# Mutating a minibinder against RCG51090

The target is RCG51090, from Boreoeutheria: MQGECPEPAGLLCAWQVLDLSHNELSFVPPDLPEALEELYLQANRISHVGPEAFLSTPHLRALSLRANRLHMTSIAAEAFRGLAHLRVVDTAENLEQVLIQLPRKGKEP

The starting design is a 74-residue minibinder: MKFKKKEAEIYDADGNFTLITLVVDPYDDDDDYYSVKLIYKDKNGNLKEDYIFVNEVDDESFDFVLKLAEKELQ

A model of the two together, with the target as the first chain:
Amino acid sequence: MQGECPEPAGLLCAWQVLDLSHNELSFVPPDLPEALEELYLQANRISHVGPEAFLSTPHLRALSLRANRLHMTSIAAEAFRGLAHLRVVDTAENLEQVLIQLPRKGKEP
Amino acid sequence: MKFKKKEAEIYDADGNFTLITLVVDPYDDDDDYYSVKLIYKDKNGNLKEDYIFVNEVDDESFDFVLKLAEKELQ
Repeated sequence: MQGECPEPAGLLCAWQVLDLSHNELSFVPPDLPEALEELYLQANRISHVGPEAFLSTPHLRALSLRANRLHMTSIAAEAFRGLAHLRVVDTAENLEQVLIQLPRKGKEP
Repeated sequence: MKFKKKEAEIYDADGNFTLITLVVDPYDDDDDYYSVKLIYKDKNGNLKEDYIFVNEVDDESFDFVLKLAEKELQ
């Protein structure tokens, strides 16, 4: 067995970073790869983020929602529940200032 | 880590640079979230301030913030 990304792990390696920026998405896509660590959704048309949006991506570390159509209450309070590795969320350049409460338990060793 | 400050220079597509400064707000006693101020100059020379949220202020979070800023200046 070679030491490279095995099939379909080549897709998993590509799925750790997903750049969907500059599209016309209205919502966070479903069926995101489980291994995803970085998700770039800037410059889309996203107007809400439900509590289920990231349930399938527990390894997410960085998320950009910059330059979408978010209001203050567009992101569900529980949208980031269980994302123990989430380090950075960018919500700049939306319709209003969007405040984010990241998981507290990510600090526990 | 009160008042952690980091700076970096980023170049836009025209070869112009801007200074990126990350500053942690020292008055936030709520352990549930942190905000980091991103300070840079736009193409007109105006200072801009964006707030980006992190769960911890460290080098890894700074690297992600810098990566995000670089994508926006291209």

The site spans target strands carrying D19, E38, Y40 and V88 to D90, along with loops carrying R61, R66, R87, E93 and I100 to K105. The binder meets it with its fourth strand, its helix and nearby loops.

Every structure here is a prediction, and every verdict on binding is drawn from those structures without any measurement. Each candidate is compared with the working design, the best so far, and all mutations are in the binder.

## F64K

Problem: What happens when a phenylalanine in the helix becomes lysine?

Solution: F64K is expected to be a far weaker binder and is dropped. F64 nestles among target E38, R61, A62, R87 and V88, whereas the lysine candidate cannot be placed reliably. A flexible, charged chain probably cannot replace a broad ring here, especially beside arginines.

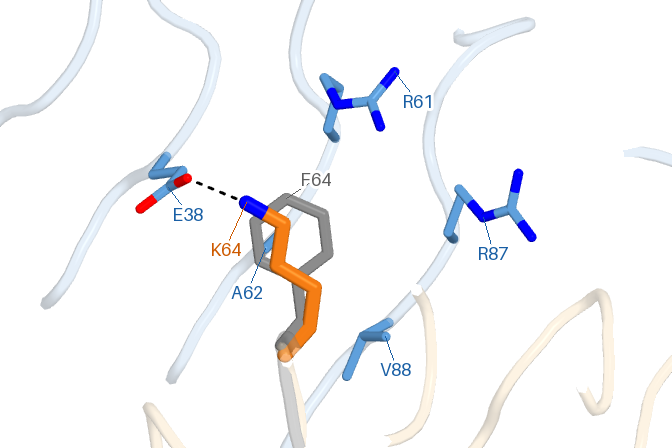
F64K beside target E38, R61, A62, R87 and V88, with the old side chain gray, the new one orange and the target blue. Dashes in these pictures mark polar contacts in a single prediction; the text counts only contacts that most of the models share.

## K71R and E72D

Problem: How do two charge-preserving mutations near the helix's end fare?

Solution: The pair outperforms in silico and enters the working design. R71 keeps the lysine's salt bridge to target D19 and contact with target Y40. E72 rested against target R66; the shorter D72 also forms a salt bridge with it and hydrogen-bonds to target Q42 and S64, though it lies near the target's acidic D90. These bonds may help, but neither mutation is tested alone.

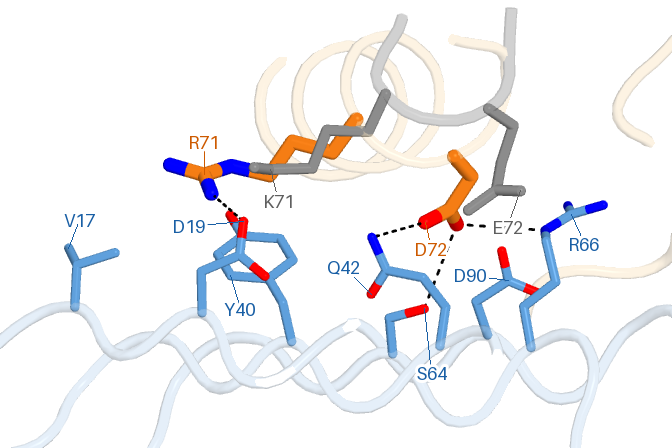
K71R and E72D with target D19, Y40, Q42, S64, R66 and D90.

## Y33V and A69L

Problem: What follows from shrinking a loop residue while enlarging a helix residue?

Solution: This candidate is expected to be a weaker binder and is set aside. Position 33 trades contact with target Q101 for L102. L69 only grazes target R66 and D90, where alanine had no lasting contact, and binder F53 loses target L99. This comparison cannot separate the two mutations.

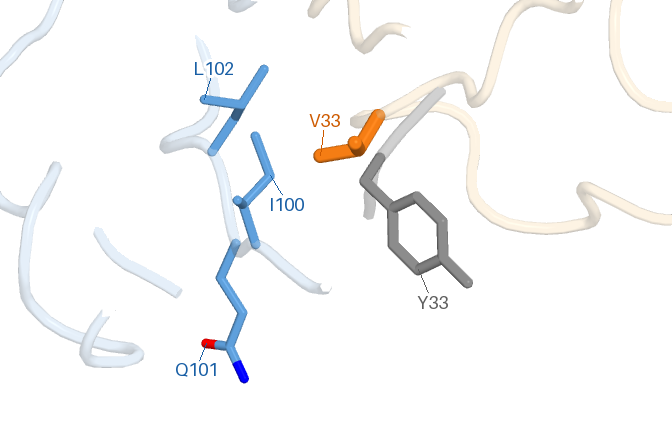
Y33V near target I100, Q101 and L102.

## D31N, Y33V and N55D

Problem: How does Y33V do alongside two other loop mutations?

Solution: Together they outperform in silico, and all three are carried forward. D31's backbone bonded to target R104; N31 instead hydrogen-bonds to target Q101 and pairs backbones with L102. V33 leaves target Q101 for the nonpolar I100 and L102. D55 keeps the asparagine's backbone bond to target R87 and adds a salt bridge to it, while losing target L102. Each change looks chemically suitable, but the credit is shared.

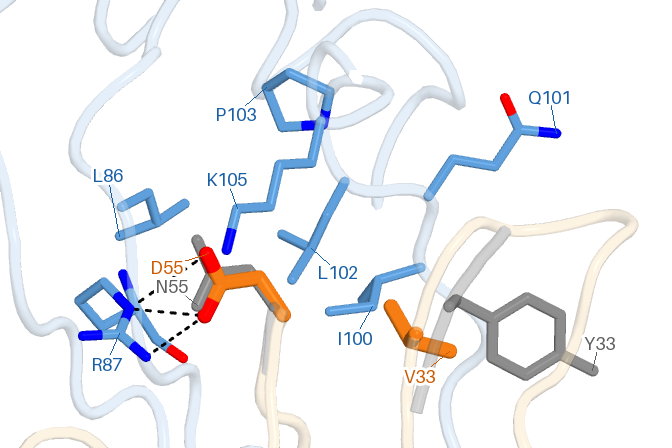
N55D and Y33V with target R87, I100, Q101 and L102.

## F53Y and E56Y

Problem: What do tyrosines in the fourth strand and the following loop achieve?

Solution: Predicted binding is about the same, so neither is kept. Y53 retains the backbone bond to target V89 and contact with I100, adding a hydrogen bond to the target's V98 backbone. E56 hardly reached the target, while Y56 bonds through its backbone to target R87 and touches E108 and P109. Added contacts need not bring a gain.

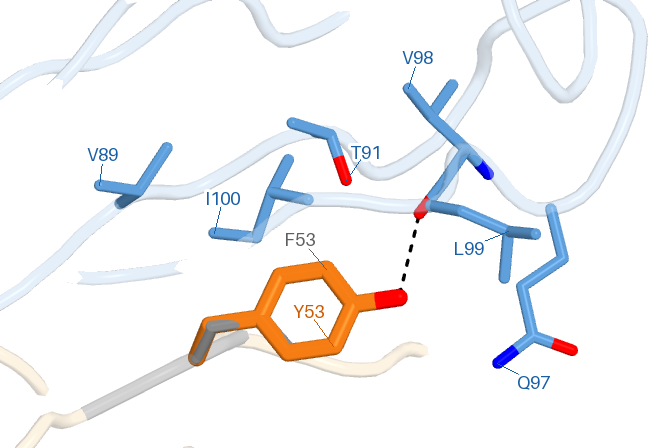
F53Y beside target V89, V98 and I100.

## D55S, K67R and L68K

Problem: What if a loop serine accompanies two basic replacements in the helix?

Solution: The candidate underperforms badly in silico and is discarded. S55 gives up the salt bridge to target R87, although it bonds to the target's L86 backbone. R67 preserves the bridge to target E38. K68 exchanges leucine's contact with target V88 for a bridge to D90, placing positive charge near target R66. Positions 55 and 68 are both plausible culprits.

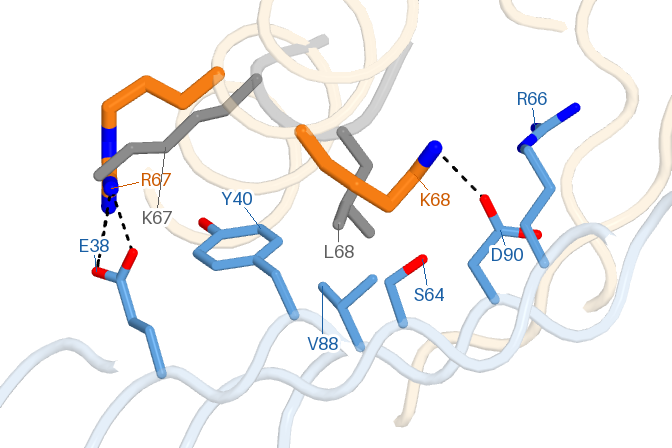
L68K and K67R with target E38, Y40, R66, V88 and D90.

## K67P and R71K

Problem: How does the helix respond to a proline and a return to lysine at 71?

Solution: A much weaker binder is expected, and the working design stands. K67 and R71 formed salt bridges with target E38 and D19, respectively, but the candidate has no dependable bound arrangement. Proline, which disrupts helices, is the likelier cause, since the starting design accommodates K71.

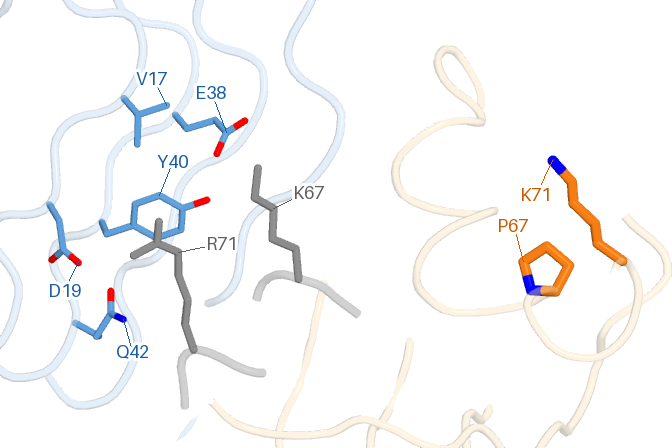
R71K and K67P, laid onto the earlier design's pose, near target D19, E38 and Y40.

## D55L, E60Y and K67A

Problem: What comes of neutralizing three charges in the helix and the loop before it?

Solution: These mutations underperform in silico and are left behind. L55 lies against target L86, R87 and L102 but loses the salt bridge to R87. Y60 swaps bridges to target R61 and R87 for a hydrogen bond to E38 and contact with A62 and R87. A67 loses the bridge to target E38. The new contacts apparently cannot repay the lost charge pairing.

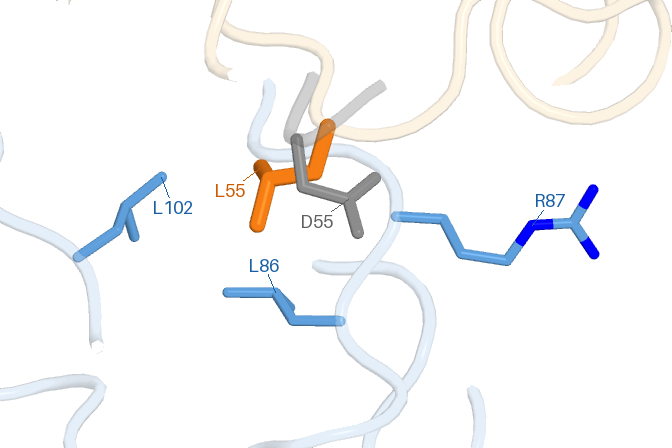
D55L among target L86, R87 and L102.

## K48R and Y51N

Problem: What is the effect of these two mutations in the fourth strand?

Solution: The candidate performs about equally in silico and is not adopted. R48 bridges to target E93 just as lysine did. Tyrosine and asparagine at 51 both merely skim target D90 to A92, with asparagine also brushing Q97, so little changes.

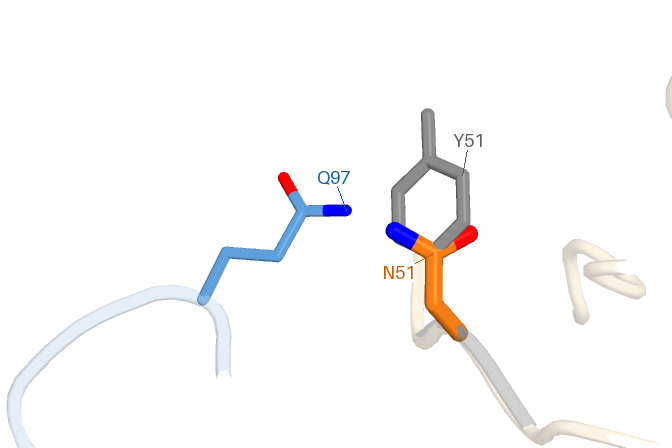
Y51N near target Q97.

## N31I, D32Q and K48R

Problem: How does K48R fare with mutations at loop positions 31 and 32?

Solution: Expected binding is weaker, so the candidate is dropped. I31 loses the hydrogen bonds to target Q101 and L102, Q32 loses the salt bridge to target R104, and binder V33 slips off target I100 and L102. R48 still pairs with target E93, which points to the loop mutations as the likelier cause.

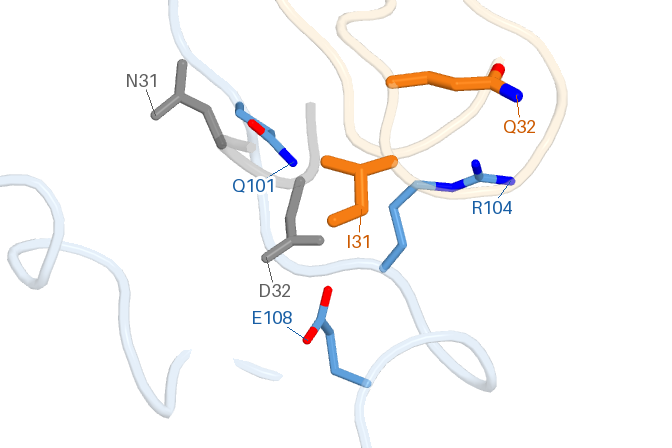
N31I and D32Q near target Q101 and R104, with the old binder laid onto the new pose.

## A69L

Problem: What does this helix mutation do by itself?

Solution: A69L underperforms in silico and is not kept. Alanine had no persistent target contact, and leucine scarcely reaches target R66. Meanwhile binder N31 loses its backbone bond to target L102, and V33 leaves target I100. The local contacts do not explain the decline, but A69L may account for its earlier showing with Y33V.

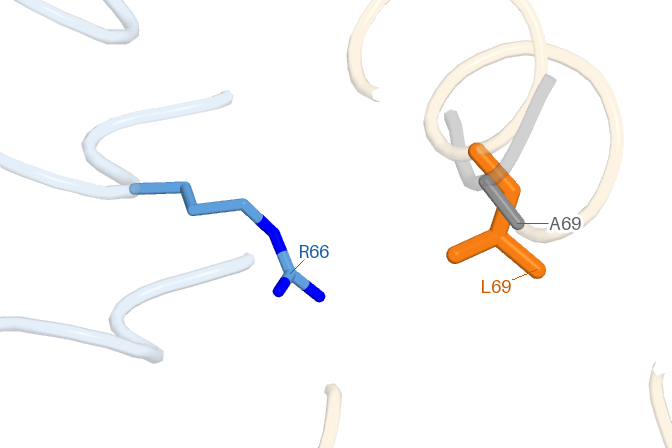
A69L near target R66.

## D55G

Problem: What happens when loop position 55 has no side chain?

Solution: D55G is expected to bind far more weakly, and aspartate stays. The backbone bond to target R87 survives, but the salt bridge and side-chain contact with it vanish. Binder E56, E60 and S61 gain contacts with that arginine, seemingly without compensating. Glycine may also loosen the loop.

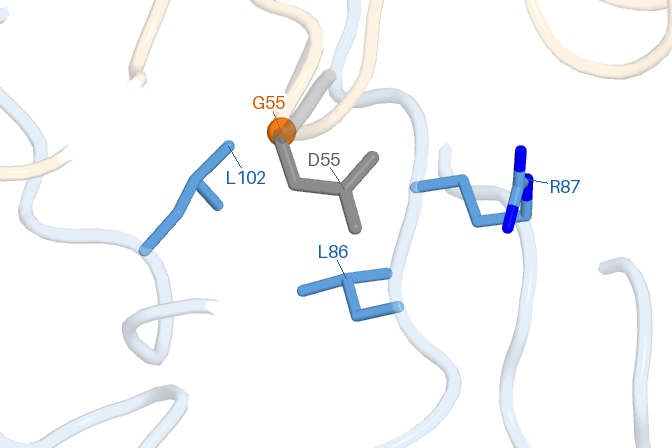
D55G with target L86, R87 and L102.

## D72A

Problem: How does the design fare with alanine near the helix's end?

Solution: D72A is expected to be a stronger binder and becomes the working design. D72 formed a salt bridge with target R66 but, in the previous working design, also sat near target E93. Alanine still touches R66 and carries no charge. Relief from repulsion plausibly outweighs the lost bridge.

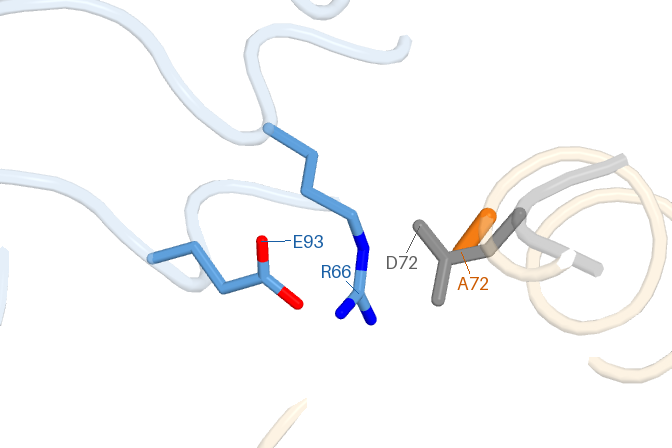
D72A with target R66 and E93.

## Y27H and E60M

Problem: What results from a loop histidine combined with a helix methionine?

Solution: The pair underperforms in silico and is set aside. Neither residue at 27 keeps contact with the target. E60 bridged to target R61 and R87, which methionine only brushes. That lost pairing is the likelier cause, though Y27H could act indirectly.

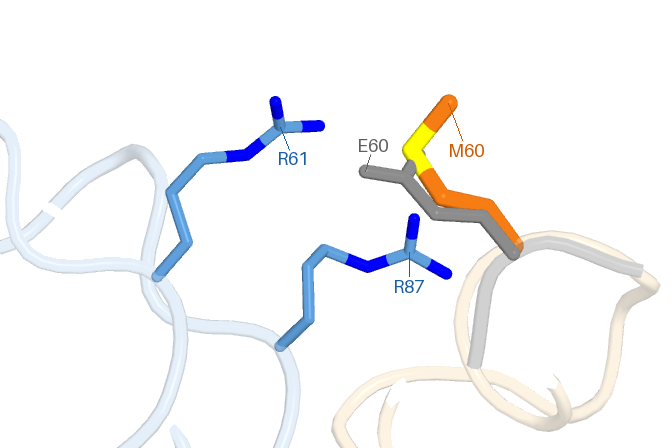
E60M near target R61 and R87.

## K41I and Y51N

Problem: How does Y51N do with a mutation in the third strand?

Solution: No real change in binding is predicted, and neither is retained. Position 41 makes no stable target contact before or after, and position 51 again only skims the surface around target D90 and A92. Both seem peripheral.

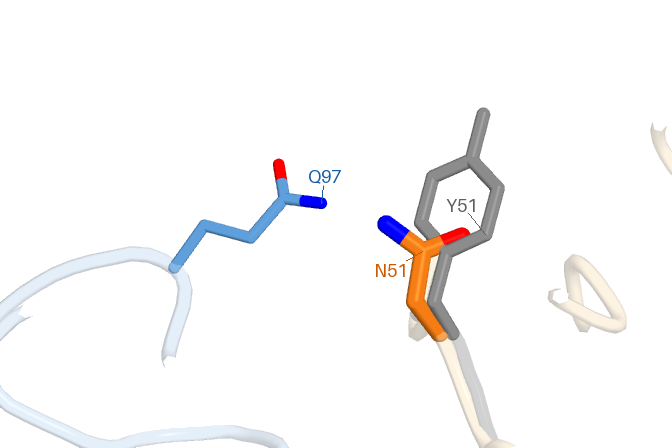
Y51N beside target Q97.

## D55L

Problem: What does leucine at loop position 55 do alone?

Solution: D55L underperforms by a wide margin in silico and is dropped. In the working design, D55 bridges to target R87 and K105. Leucine keeps the backbone bond to R87 and touches target L86 and L102, but loses the bridges. Together with D55G, this suggests that charge matters more here than bulk.

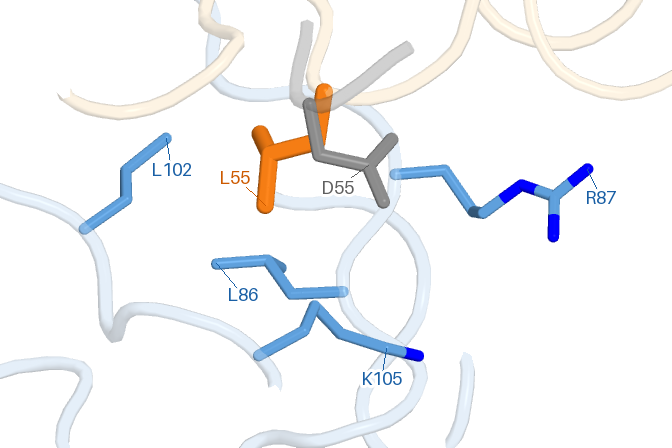
D55L with target L86, R87, L102 and K105.

## D25V and V65A

Problem: What follows from adding a valine in a loop and removing one from the helix?

Solution: A weaker binder is expected, so both are discarded. Position 25 stays clear of the target, and either residue at 65 just grazes target V88. Binder N31 and V33 lose their hold on target L102, but the mutated residues' own contacts offer no explanation.

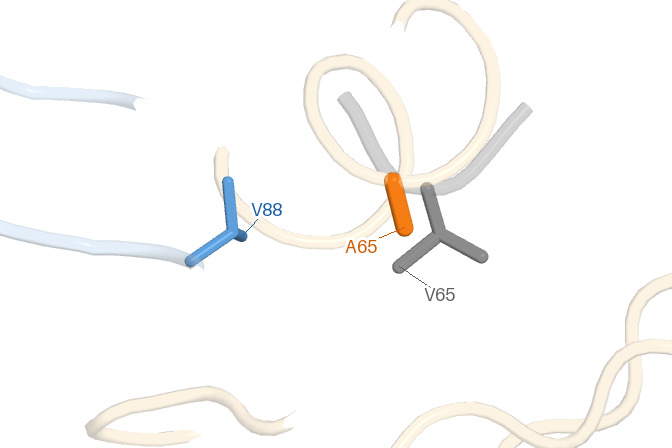
V65A near target V88.

## F3L and I52V

Problem: How do smaller nonpolar residues fare near the N-terminus and in the fourth strand?

Solution: They underperform in silico and are not carried forward. Position 3 has no regular target contact, and V52 rests against target D90 as isoleucine did. Binder N31 and V33 again let go of target L102. The contacts leave the cause unclear, though the binder's internal packing may suffer.

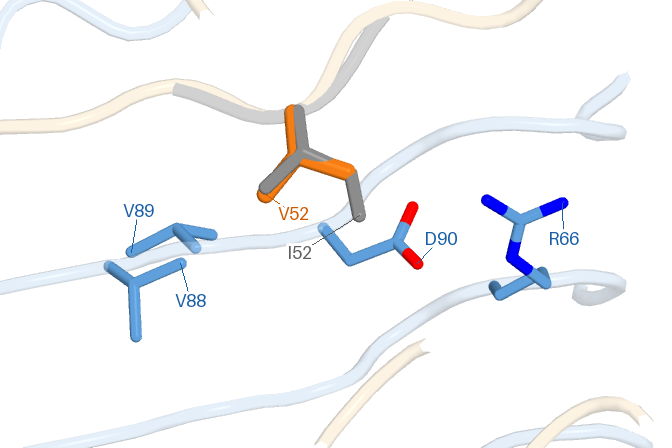
I52V with target R66, V88, V89 and D90.

## The resulting design

The best design overall carries D31N, Y33V, N55D, K71R and E72A, the last reached by way of aspartate. It is expected to be a far stronger binder than the starting design, and its interface is predicted with confidence.

Its sequence is: MKFKKKEAEIYDADGNFTLITLVVDPYDDDNDVYSVKLIYKDKNGNLKEDYIFVDEVDDESFDFVLKLAERALQ

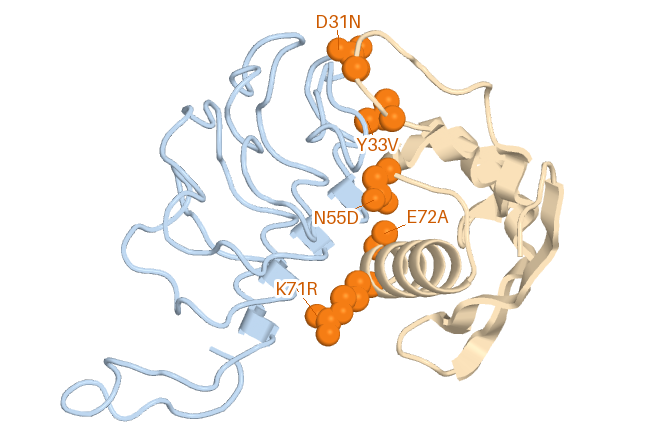
The final complex, with the target pale blue, the binder pale orange and the side chains that differ from the start as orange spheres.

## What this target wants

The predictions favor a nonpolar center edged with matched charges. Binder F64 and L68 cover target V88, while the backbones of binder F53 and D55 hydrogen-bond to target V89 and R87.

Around this center, they favor acidic residues facing target R61, R87 and K105, supplied by binder D55, D58 and E60, with the clearest evidence at 55. Basic binder residues at 48, 67 and 71 meet target E93, E38 and D19. At binder position 72, near the target's mixed charges at R66 and E93, a small neutral side chain is preferred. The binder loop from 30 to 33 appears best with polar N31 and D32 and nonpolar V33 along target I100 to R104, contacts that fray in many weaker candidates.

The predictions argue against lysine at binder position 64, glycine or leucine at 55 and leucine at 69. On evidence from combined mutations, they also discourage proline in the helix and removing the charge at 60.